Student: How does a binder cover a mostly helical surface where exposed hydrophobic side chains sit among acidic and basic ones? That is the problem posed by this site on the lysozyme inhibitor LprI-like N-terminal domain-containing protein from Ralstonia solanacearum.

The target sequence is: MKICASYHWEKEDIRLNRLYARSMEKAKEMGFETLLVQAQRAWLTYRDAVCLYEGQIGTGGGAYEGLYMLSCMETLTKERADHLAADLRE

The starting minibinder is: HVTEEEKEELREILDEKFELAPKIGPDIYFNSLRMRAMILLMYLKEQNPELYEEYSKRLNELVEKFEKGELEYEEIYDYVAELIDALQ

Folding the sequences together gives this model.
Amino acid sequence: MKICASYHWEKEDIRLNRLYARSMEKAKEMGFETLLVQAQRAWLTYRDAVCLYEGQIGTGGGAYEGLYMLSCMETLTKERADHLAADLRE
Amino acid sequence: HVTEEEKEELREILDEKFELAPKIGPDIYFNSLRMRAMILLMYLKEQNPELYEEYSKRLNELVEKFEKGELEYEEIYDYVAELIDALQ
């Protein structure tokens, strides 16, 4: 498996980090920092659990489990980043 | 094989995550680097199972320190940087 297969997830991850930094700034200004932290922790737990699971069932534990996991990671990370972006544009 | 160009791309992203760390906080920062590490370990396992075991053990130790609130931002950064360099 080539490392470039993880590139798509990596782009969404750094995009999410940038958006979360902006979201945290807004949450601190509004006094709701704790709610955002709790939401993001819950989302991380969910994403990681689901994508590990999907990597296993997609291959039966075989050599390509990483590709299914990475596809799941990219998809869910993009969705979360899009959600934060939408919240910031309100 | 991981090319030097690919390694440099990973290092640039790692550096940006480190710069963002104070703004995103320890949980998001650690999770981002931990997940990158787990992906790199998948590659390392195929190339060098013995070295994989060493780095995997070290990652577990970092997770334990993080859970105790004792992990500094630099510790996981340095670990990931080493892991990038170790790939063939």
């Amino acid at each position: 498996m080539k490392i470039c297969a993880s590139y798509h997830w990596e782009k969404e991850d750094i995009r999410l980090n940038r958006l979360y930094a902006r979201s945290m700034e807004k949450a601190k200004e509004m006094g709701f920092e704790t709610l955002l932290v709790q939401a993001q922790r819950a989302w991380l737990t969910y994403r990681d659990a689901v994508c590990l699971y999907e990597g296993q069932i997609g291959t039966g534990g075989g050599a390509y489990e990483g590709l299914y996991m990475l596809s799941c990671m990219e998809t869910l990370t993009k969705e979360r980043a899009d959600h934060l972006a939408a919240d910031l544009r309100e | 094989h991981v090319t030097e160009e690919e390694k440099e791309e990973l290092r640039e992203i790692l550096d940006e995550k480190f710069e963002l760390a104070p703004k995103i906080g320890p949980d998001i920062y650690f999770n981002s680097l931990r997940m990158r590490a787990m992906i790199l370990l998948m590659y390392l396992k195929e190339q060098n199972p013995e070295l994989y075991e060493e780095y995997s053990k070290r990652l577990n130790e970092l997770v334990e320190k993080f859970e105790k609130g004792e992990l500094e931002y630099e510790e996981i950064y340095d670990y990931v940087a080493e892991l990038i360099d170790a790939l063939q």

Tutor: Nonpolar surface generally pays to bury, while a buried charge needs a partner to make up for lost water. Every structure and effect here is a prediction, with no binding measurements behind it. Each step makes replacements in the binder and is compared with the incumbent, the best design so far.

Student: The first step is K17→A. In the binder's first helix, K17 forms salt bridges with target E10 and D13. What happens?

Tutor: Computed binding goes up, and this becomes the incumbent. Alanine only grazes target I14, while binder E9 gains a salt bridge to target K11 and binder E6 and L10 reach target Y7. Those shifts may offset the lost bridges, though the contacts give no firm explanation.

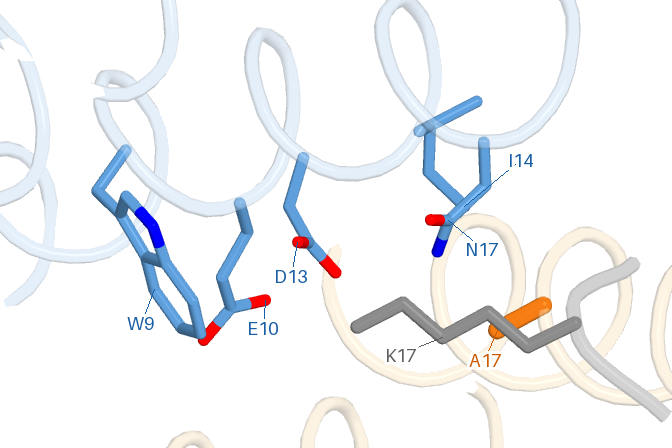
K17→A near target E10, D13 and I14, with the old side chain gray, the new one orange and target residues blue. Each close-up shows one of several predicted models, with close polar atoms joined by dashes; the text goes by what most predictions agree on, which may be fewer bonds.

Student: What about E6→K + R34→N? Binder E6 touches target I3 and Y7, with a backbone hydrogen bond to Y7. R34, in the second helix, has no lasting partner.

Tutor: The score is essentially level, so the incumbent stays. Lysine keeps only the Y7 packing, and asparagine finds no partner either. Neither original side chain seems essential in this setting.

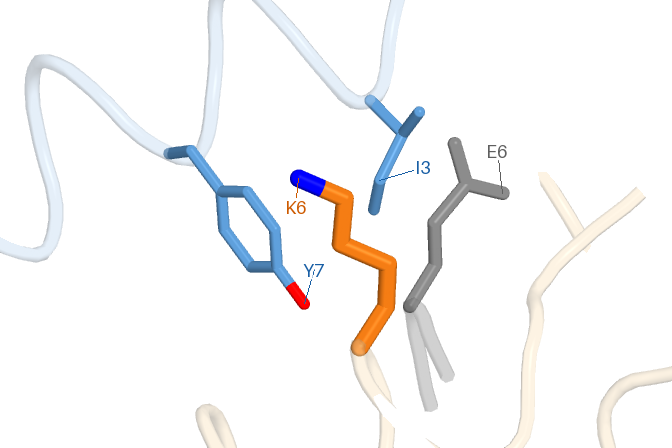
E6→K beside target I3 and Y7.

Student: And N31→D + R34→L? Binder N31 rests against target L44, and R34 is still unpaired.

Tutor: Predicted binding hardly moves, and the pair is dropped. Aspartate forms a salt bridge with target R47 but also lies near the negative charge of target D48, so attraction and repulsion may cancel. Leucine makes no persistent contact.

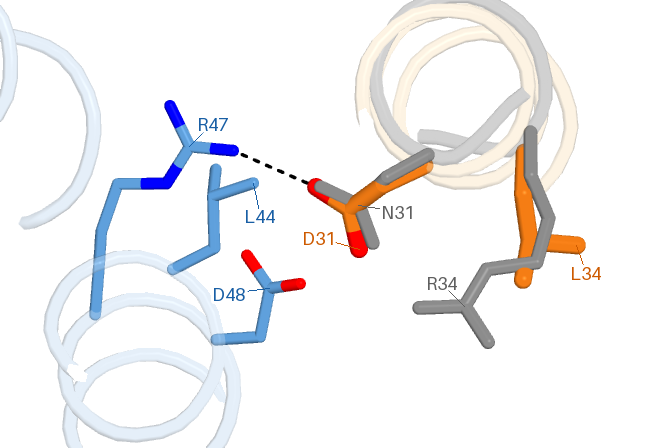
N31→D + R34→L with target L44, R47 and D48.

Student: Next is N31→F + R36→M. Besides N31 on target L44, this involves binder R36, which lies against target W9 and E10 and forms a salt bridge with D13.

Tutor: The calculation favors it, and both replacements are carried forward. Phenylalanine covers target L44 and T45, methionine touches target E10, and binder M38 now meets target L52. The ring plausibly buries more nonpolar surface than asparagine, but this step cannot divide the credit.

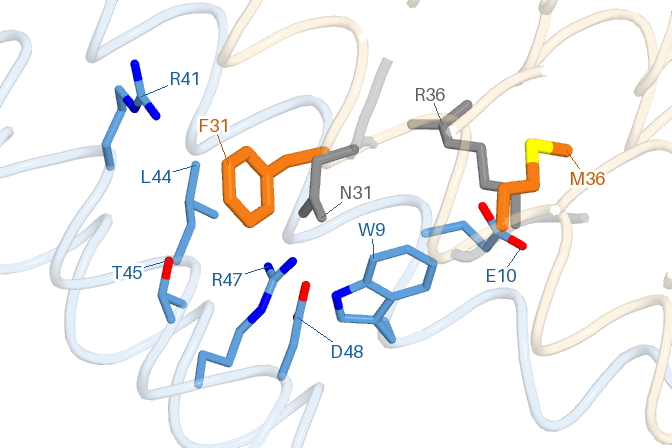
N31→F + R36→M with target W9, E10, L44 and T45.

Student: What of L40→S + Y43→W? Binder L40 touches target I3. Y43 lies across target M1, K2 and I3 and hydrogen-bonds to the K2 backbone.

Tutor: That is expected to be a weaker binder. Serine loses I3, and tryptophan keeps K2 and I3 but loses M1 and the hydrogen bond. Either could loosen the hold on the target's N-terminus.

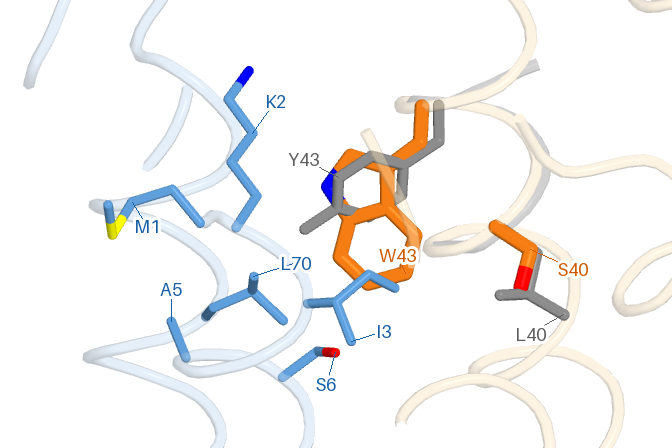
L40→S + Y43→W near target M1, K2 and I3.

Student: Then I24→L + Y43→D? Binder I24, in the first helix, sits against target N17, Y20 and A21, and Y43 again covers the N-terminus.

Tutor: It is inferior by the score. Leucine retains only N17. Aspartate hydrogen-bonds to the backbone of target I3 and C4 but gives up M1. The new bonds apparently cannot repay the packing lost across both positions.

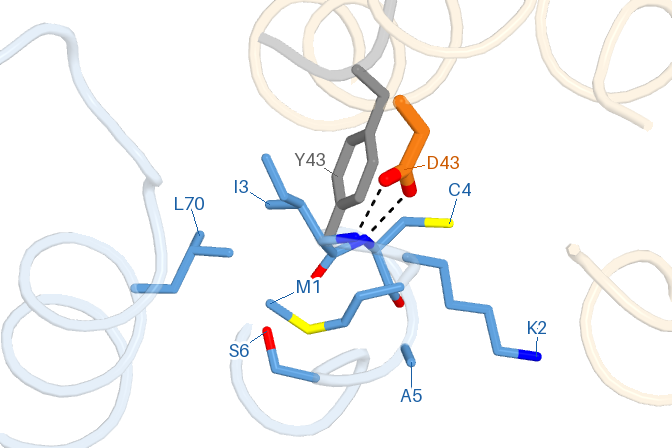
Y43→D beside target M1, K2, I3 and C4.

Student: How does E6→R + K23→Y fare? Binder E6 touches target I3 and has its backbone hydrogen bond to Y7, while K23 just brushes target A21.

Tutor: Computed binding goes down sharply. Arginine trades those contacts for a salt bridge with target E10, and tyrosine only skims target A21 and M24. Binder M36 loses target E10, and a salt bridge that binder R34 makes to target D48 in this incumbent disappears. Lysine was tolerated at position 6, so positive charge alone is an unlikely cause.

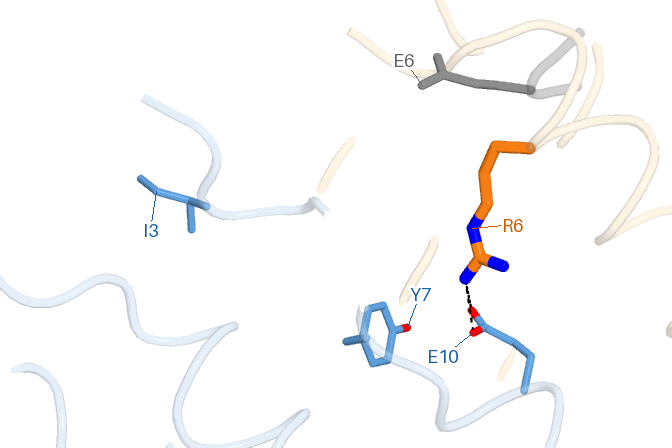
E6→R with target I3, Y7 and E10.

Student: Now I28→L + I39→L, both in the second helix. Binder I28 contacts target Y20, Q40 and L44, and I39 contacts target W9 and L70.

Tutor: The pair is strongly disfavored by the calculation. L28 exchanges target Q40 for N17, and L39 adds target M69, while binder D27 loses its packing against target R41. Leucine is as hydrophobic as isoleucine but branches farther from the backbone, so shape is the likely issue at one or both positions.

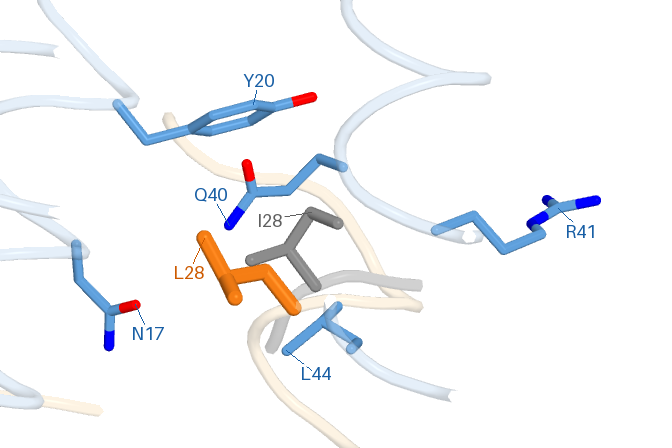
I28→L among target N17, Y20, Q40 and L44.

Student: What does M42→W do? Binder M42 lies against target G66 and M69.

Tutor: There is no appreciable change in the score, so methionine remains. Tryptophan keeps G66 and reaches target M1 and E65, but loses M69. There seems to be room for a ring that merely swaps one patch for another.

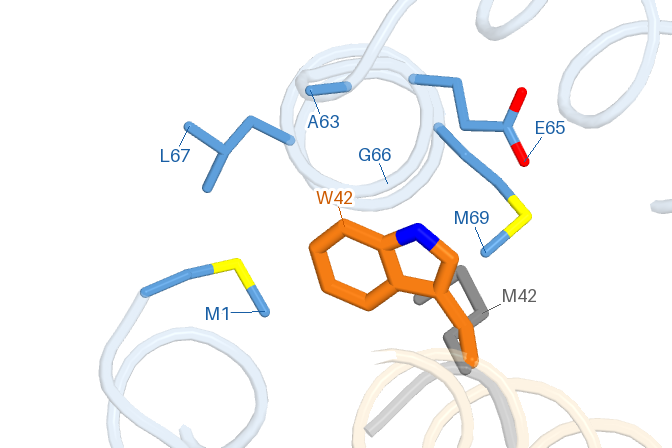
M42→W near target M1, E65, G66 and M69.

Student: And F31→S, where the binder's ring covers target L44 and T45?

Tutor: It is predicted to weaken binding. Serine touches only L44, and nearby the binder loses D27's packing against target R41 and R34's bridge to target D48. As a lone replacement, it suggests that the ring contributes, perhaps also by steadying its neighbors.

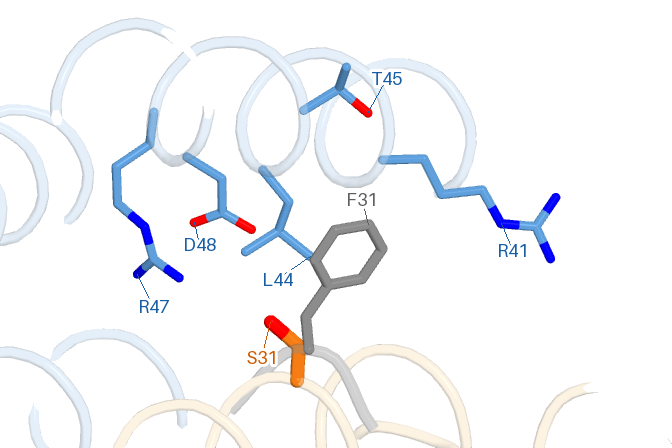
F31→S with target R41, L44, T45 and D48.

Student: Suppose the step is F31→S + M36→L, also changing the binder methionine that touches target E10?

Tutor: Again the design is inferior by the score. Serine keeps only target L44, and leucine still meets E10. Serine alone was already unfavorable, so leucine offers no rescue and shows no clear harm of its own.

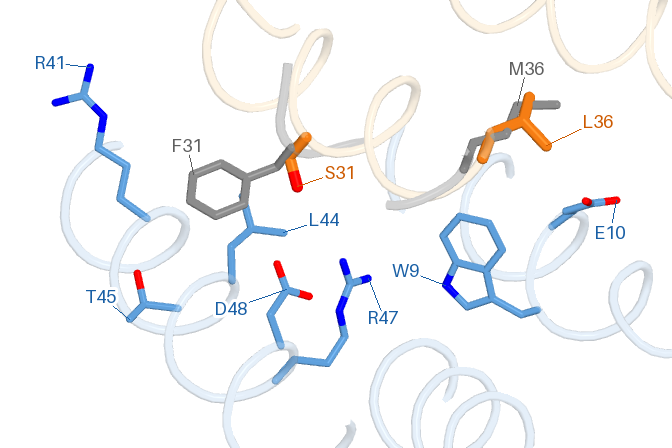
F31→S + M36→L with target E10, L44 and T45.

Student: What about L20→E + M36→Y? Binder L20 spans target I14, N17 and R18, and M36 touches target E10.

Tutor: This is expected to be a much weaker binder. Glutamate retains only R18, without forming a salt bridge, and tyrosine stays against E10. Putting a charge in place of leucine's nonpolar cover could be costly, though tyrosine's bulk may share the blame.

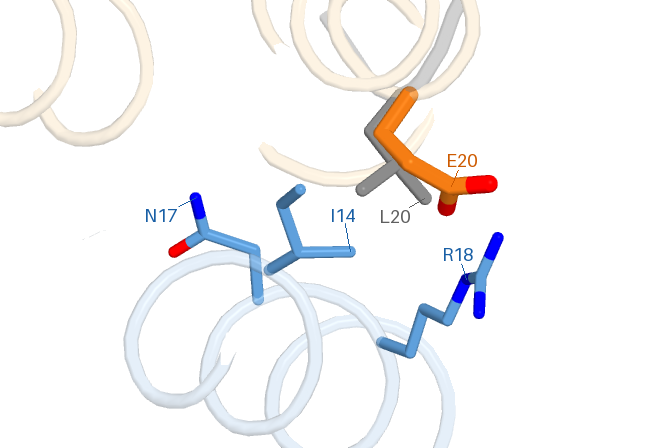
L20→E beside target I14, N17 and R18.

Student: Next, A17→F + Y43→V. Binder A17 grazes target I14, and Y43 has its packing and hydrogen bond at the target's N-terminus.

Tutor: Computed binding falls a long way. Phenylalanine reaches target D13, I14 and N17, but valine hardly meets M1 and I3 and cannot make the side-chain hydrogen bond. Losing tyrosine is a plausible cause, as is placing a ring against the acidic D13.

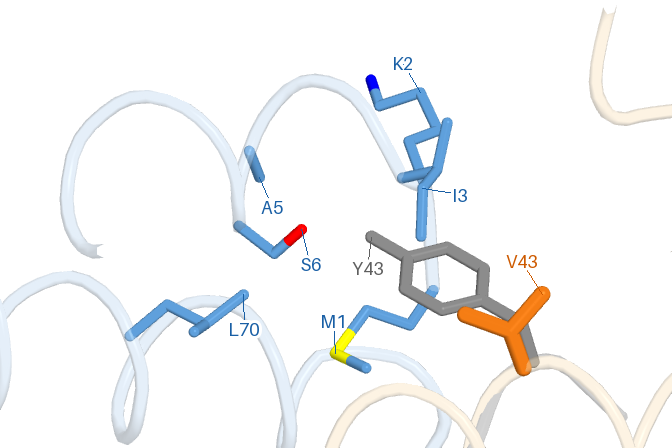
Y43→V near target M1, K2 and I3.

Student: What happens with E16→Q? Binder E16 lies against target I14 and R18, with a salt bridge to R18.

Tutor: The calculation rates it about equal, and it is not kept. Glutamine holds I14 and hydrogen-bonds to R18. The negative charge appears dispensable, perhaps because water competes for such pairings.

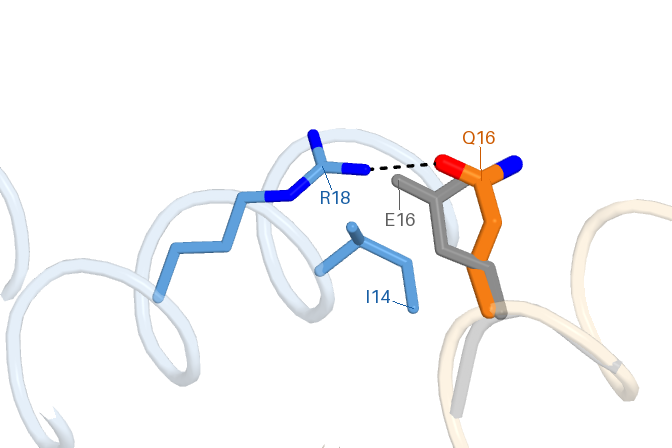
E16→Q with target I14 and R18.

Student: And I28→L + L40→Y? Binder I28 has target Y20, Q40 and L44, while L40 has target I3.

Tutor: The combination is predicted to weaken binding. Tyrosine keeps I3 and adds a hydrogen bond to target E10. L28 again trades target Q40 for N17, and binder D27 again slips off target R41. The repetition casts suspicion on leucine at 28, although it is never tested alone.

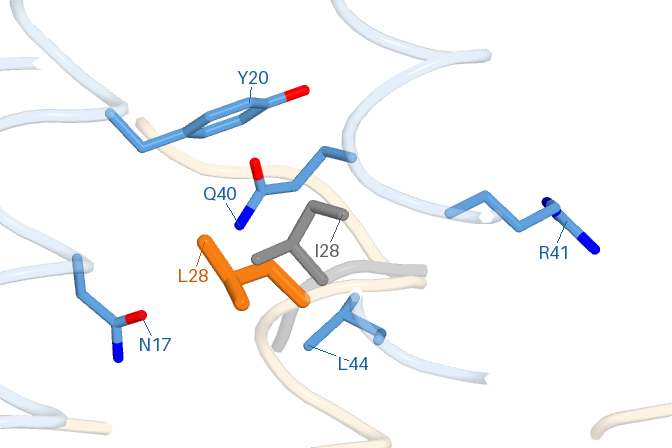
I28→L with target N17, Y20, Q40 and R41.

Student: How about L20→M + R34→A? Binder L20 touches target I14, N17 and R18, and R34 bridges to target D48.

Tutor: The calculation disfavors it. Methionine keeps only R18, as glutamate did, and alanine has no partner. Either loss could matter, since the earlier neutral steps at 34 began from an incumbent without that bridge.

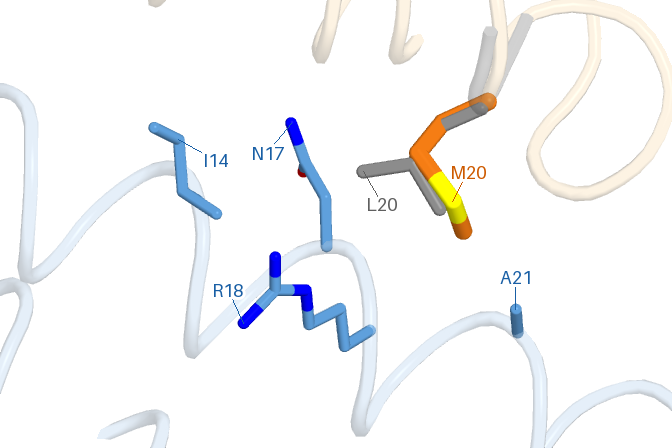
L20→M beside target I14, N17 and R18.

Student: What does F31→I give in place of the binder's ring over target L44 and T45?

Tutor: Computed binding goes down steeply. Isoleucine touches only L44, and binder R34 loses its bridge to target D48. Hydrophobicity alone seems insufficient, and the ring's reach or flatness may matter. The contacts do not explain why isoleucine costs more than serine.

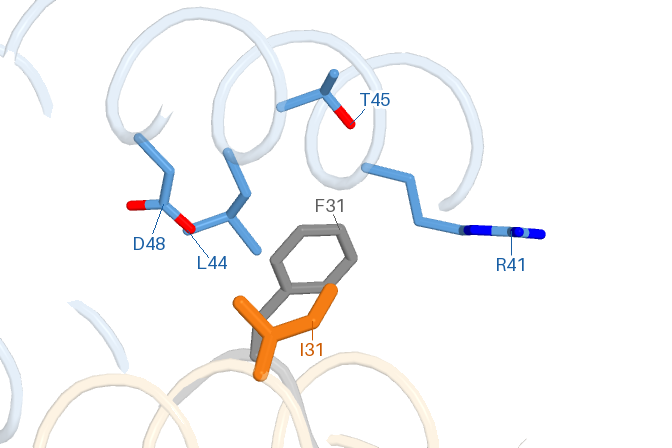
F31→I with target L44, T45 and D48.

Student: Then F31→S + M35→V? Along with the ring on target L44 and T45, this changes binder M35, which contacts target W9, D48 and M73.

Tutor: It is expected to be a weaker binder. Serine touches L44 and hydrogen-bonds to target R47, while valine keeps W9 and M73 but loses D48. The drop resembles that for serine alone, so valine's own effect is unclear.

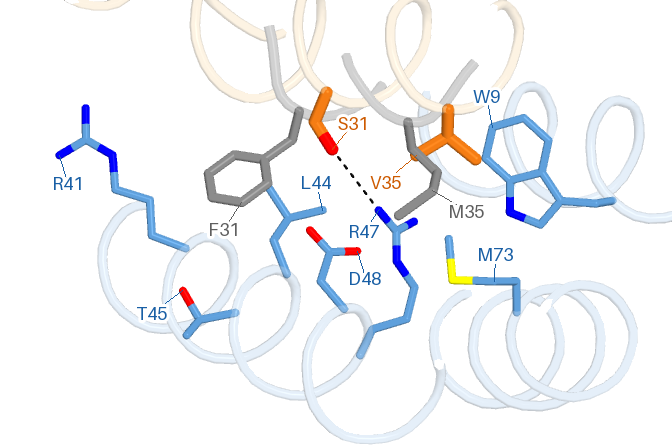
F31→S + M35→V with target W9, L44, R47, D48 and M73.

Student: What about E16→I + A17→K? Binder E16 touches target I14 and bridges to R18, and A17 only brushes I14.

Tutor: This is superior by the score and becomes the incumbent. Isoleucine lies against target I14, which binder I13 now also touches, and lysine regains its salt bridges to target E10 and D13. Since removing that lysine was favored earlier, its value may depend on its surroundings, or isoleucine may supply the gain. The step cannot separate them.

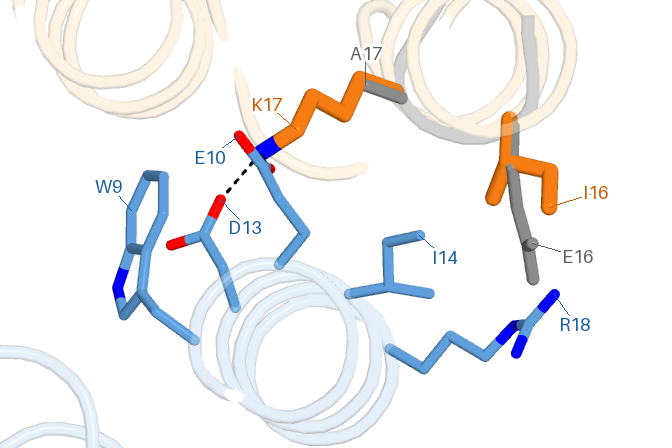
E16→I + A17→K with target E10, D13, I14 and R18.

Student: Which design is best overall?

Tutor: That one, carrying E16→I + N31→F + R36→M relative to the start, with K17 restored. It is expected to be a much stronger binder than the starting design, and its interface is predicted with confidence.

Its sequence is: HVTEEEKEELREILDIKFELAPKIGPDIYFFSLRMMAMILLMYLKEQNPELYEEYSKRLNELVEKFEKGELEYEEIYDYVAELIDALQ

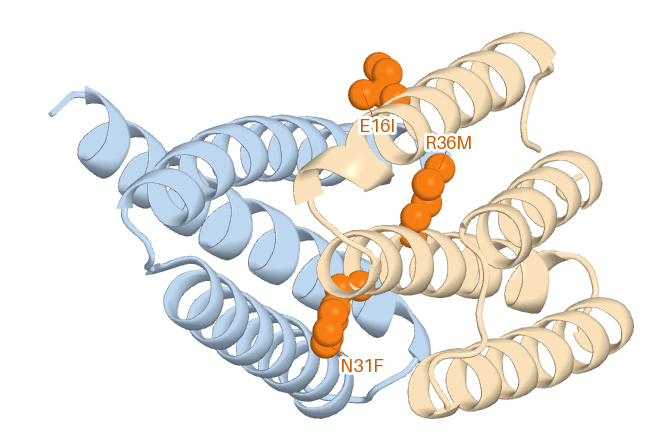
The final complex, with the target pale blue, the binder pale orange and side chains that differ from the start as orange spheres.

Student: So what does this target want from a binder?

Tutor: The predictions favor well-shaped nonpolar side chains with charges paired around them. The clearest case is phenylalanine at binder position 31, over target L44, where serine and isoleucine both lower computed binding. Evidence from paired replacements supports keeping binder L20 by target R18, I24 and I28 around target Y20, I39 on target W9 and L70, and Y43 across the target's N-terminus, hydrogen-bonded to its backbone.

The favored design also sets binder I16 against target I14, M35 against target W9 and M73, and M36 against target E10. Binder K17 pairs with target E10 and D13, D27 with target R41, and R34 with target D48, though none of these bridges is shown to be essential. Position 42 accepts methionine or tryptophan.

The predictions argue against swapping the interface isoleucines at 24, 28 and 39 for leucine, replacing Y43, or giving up close packing just to add a salt bridge or hydrogen bond.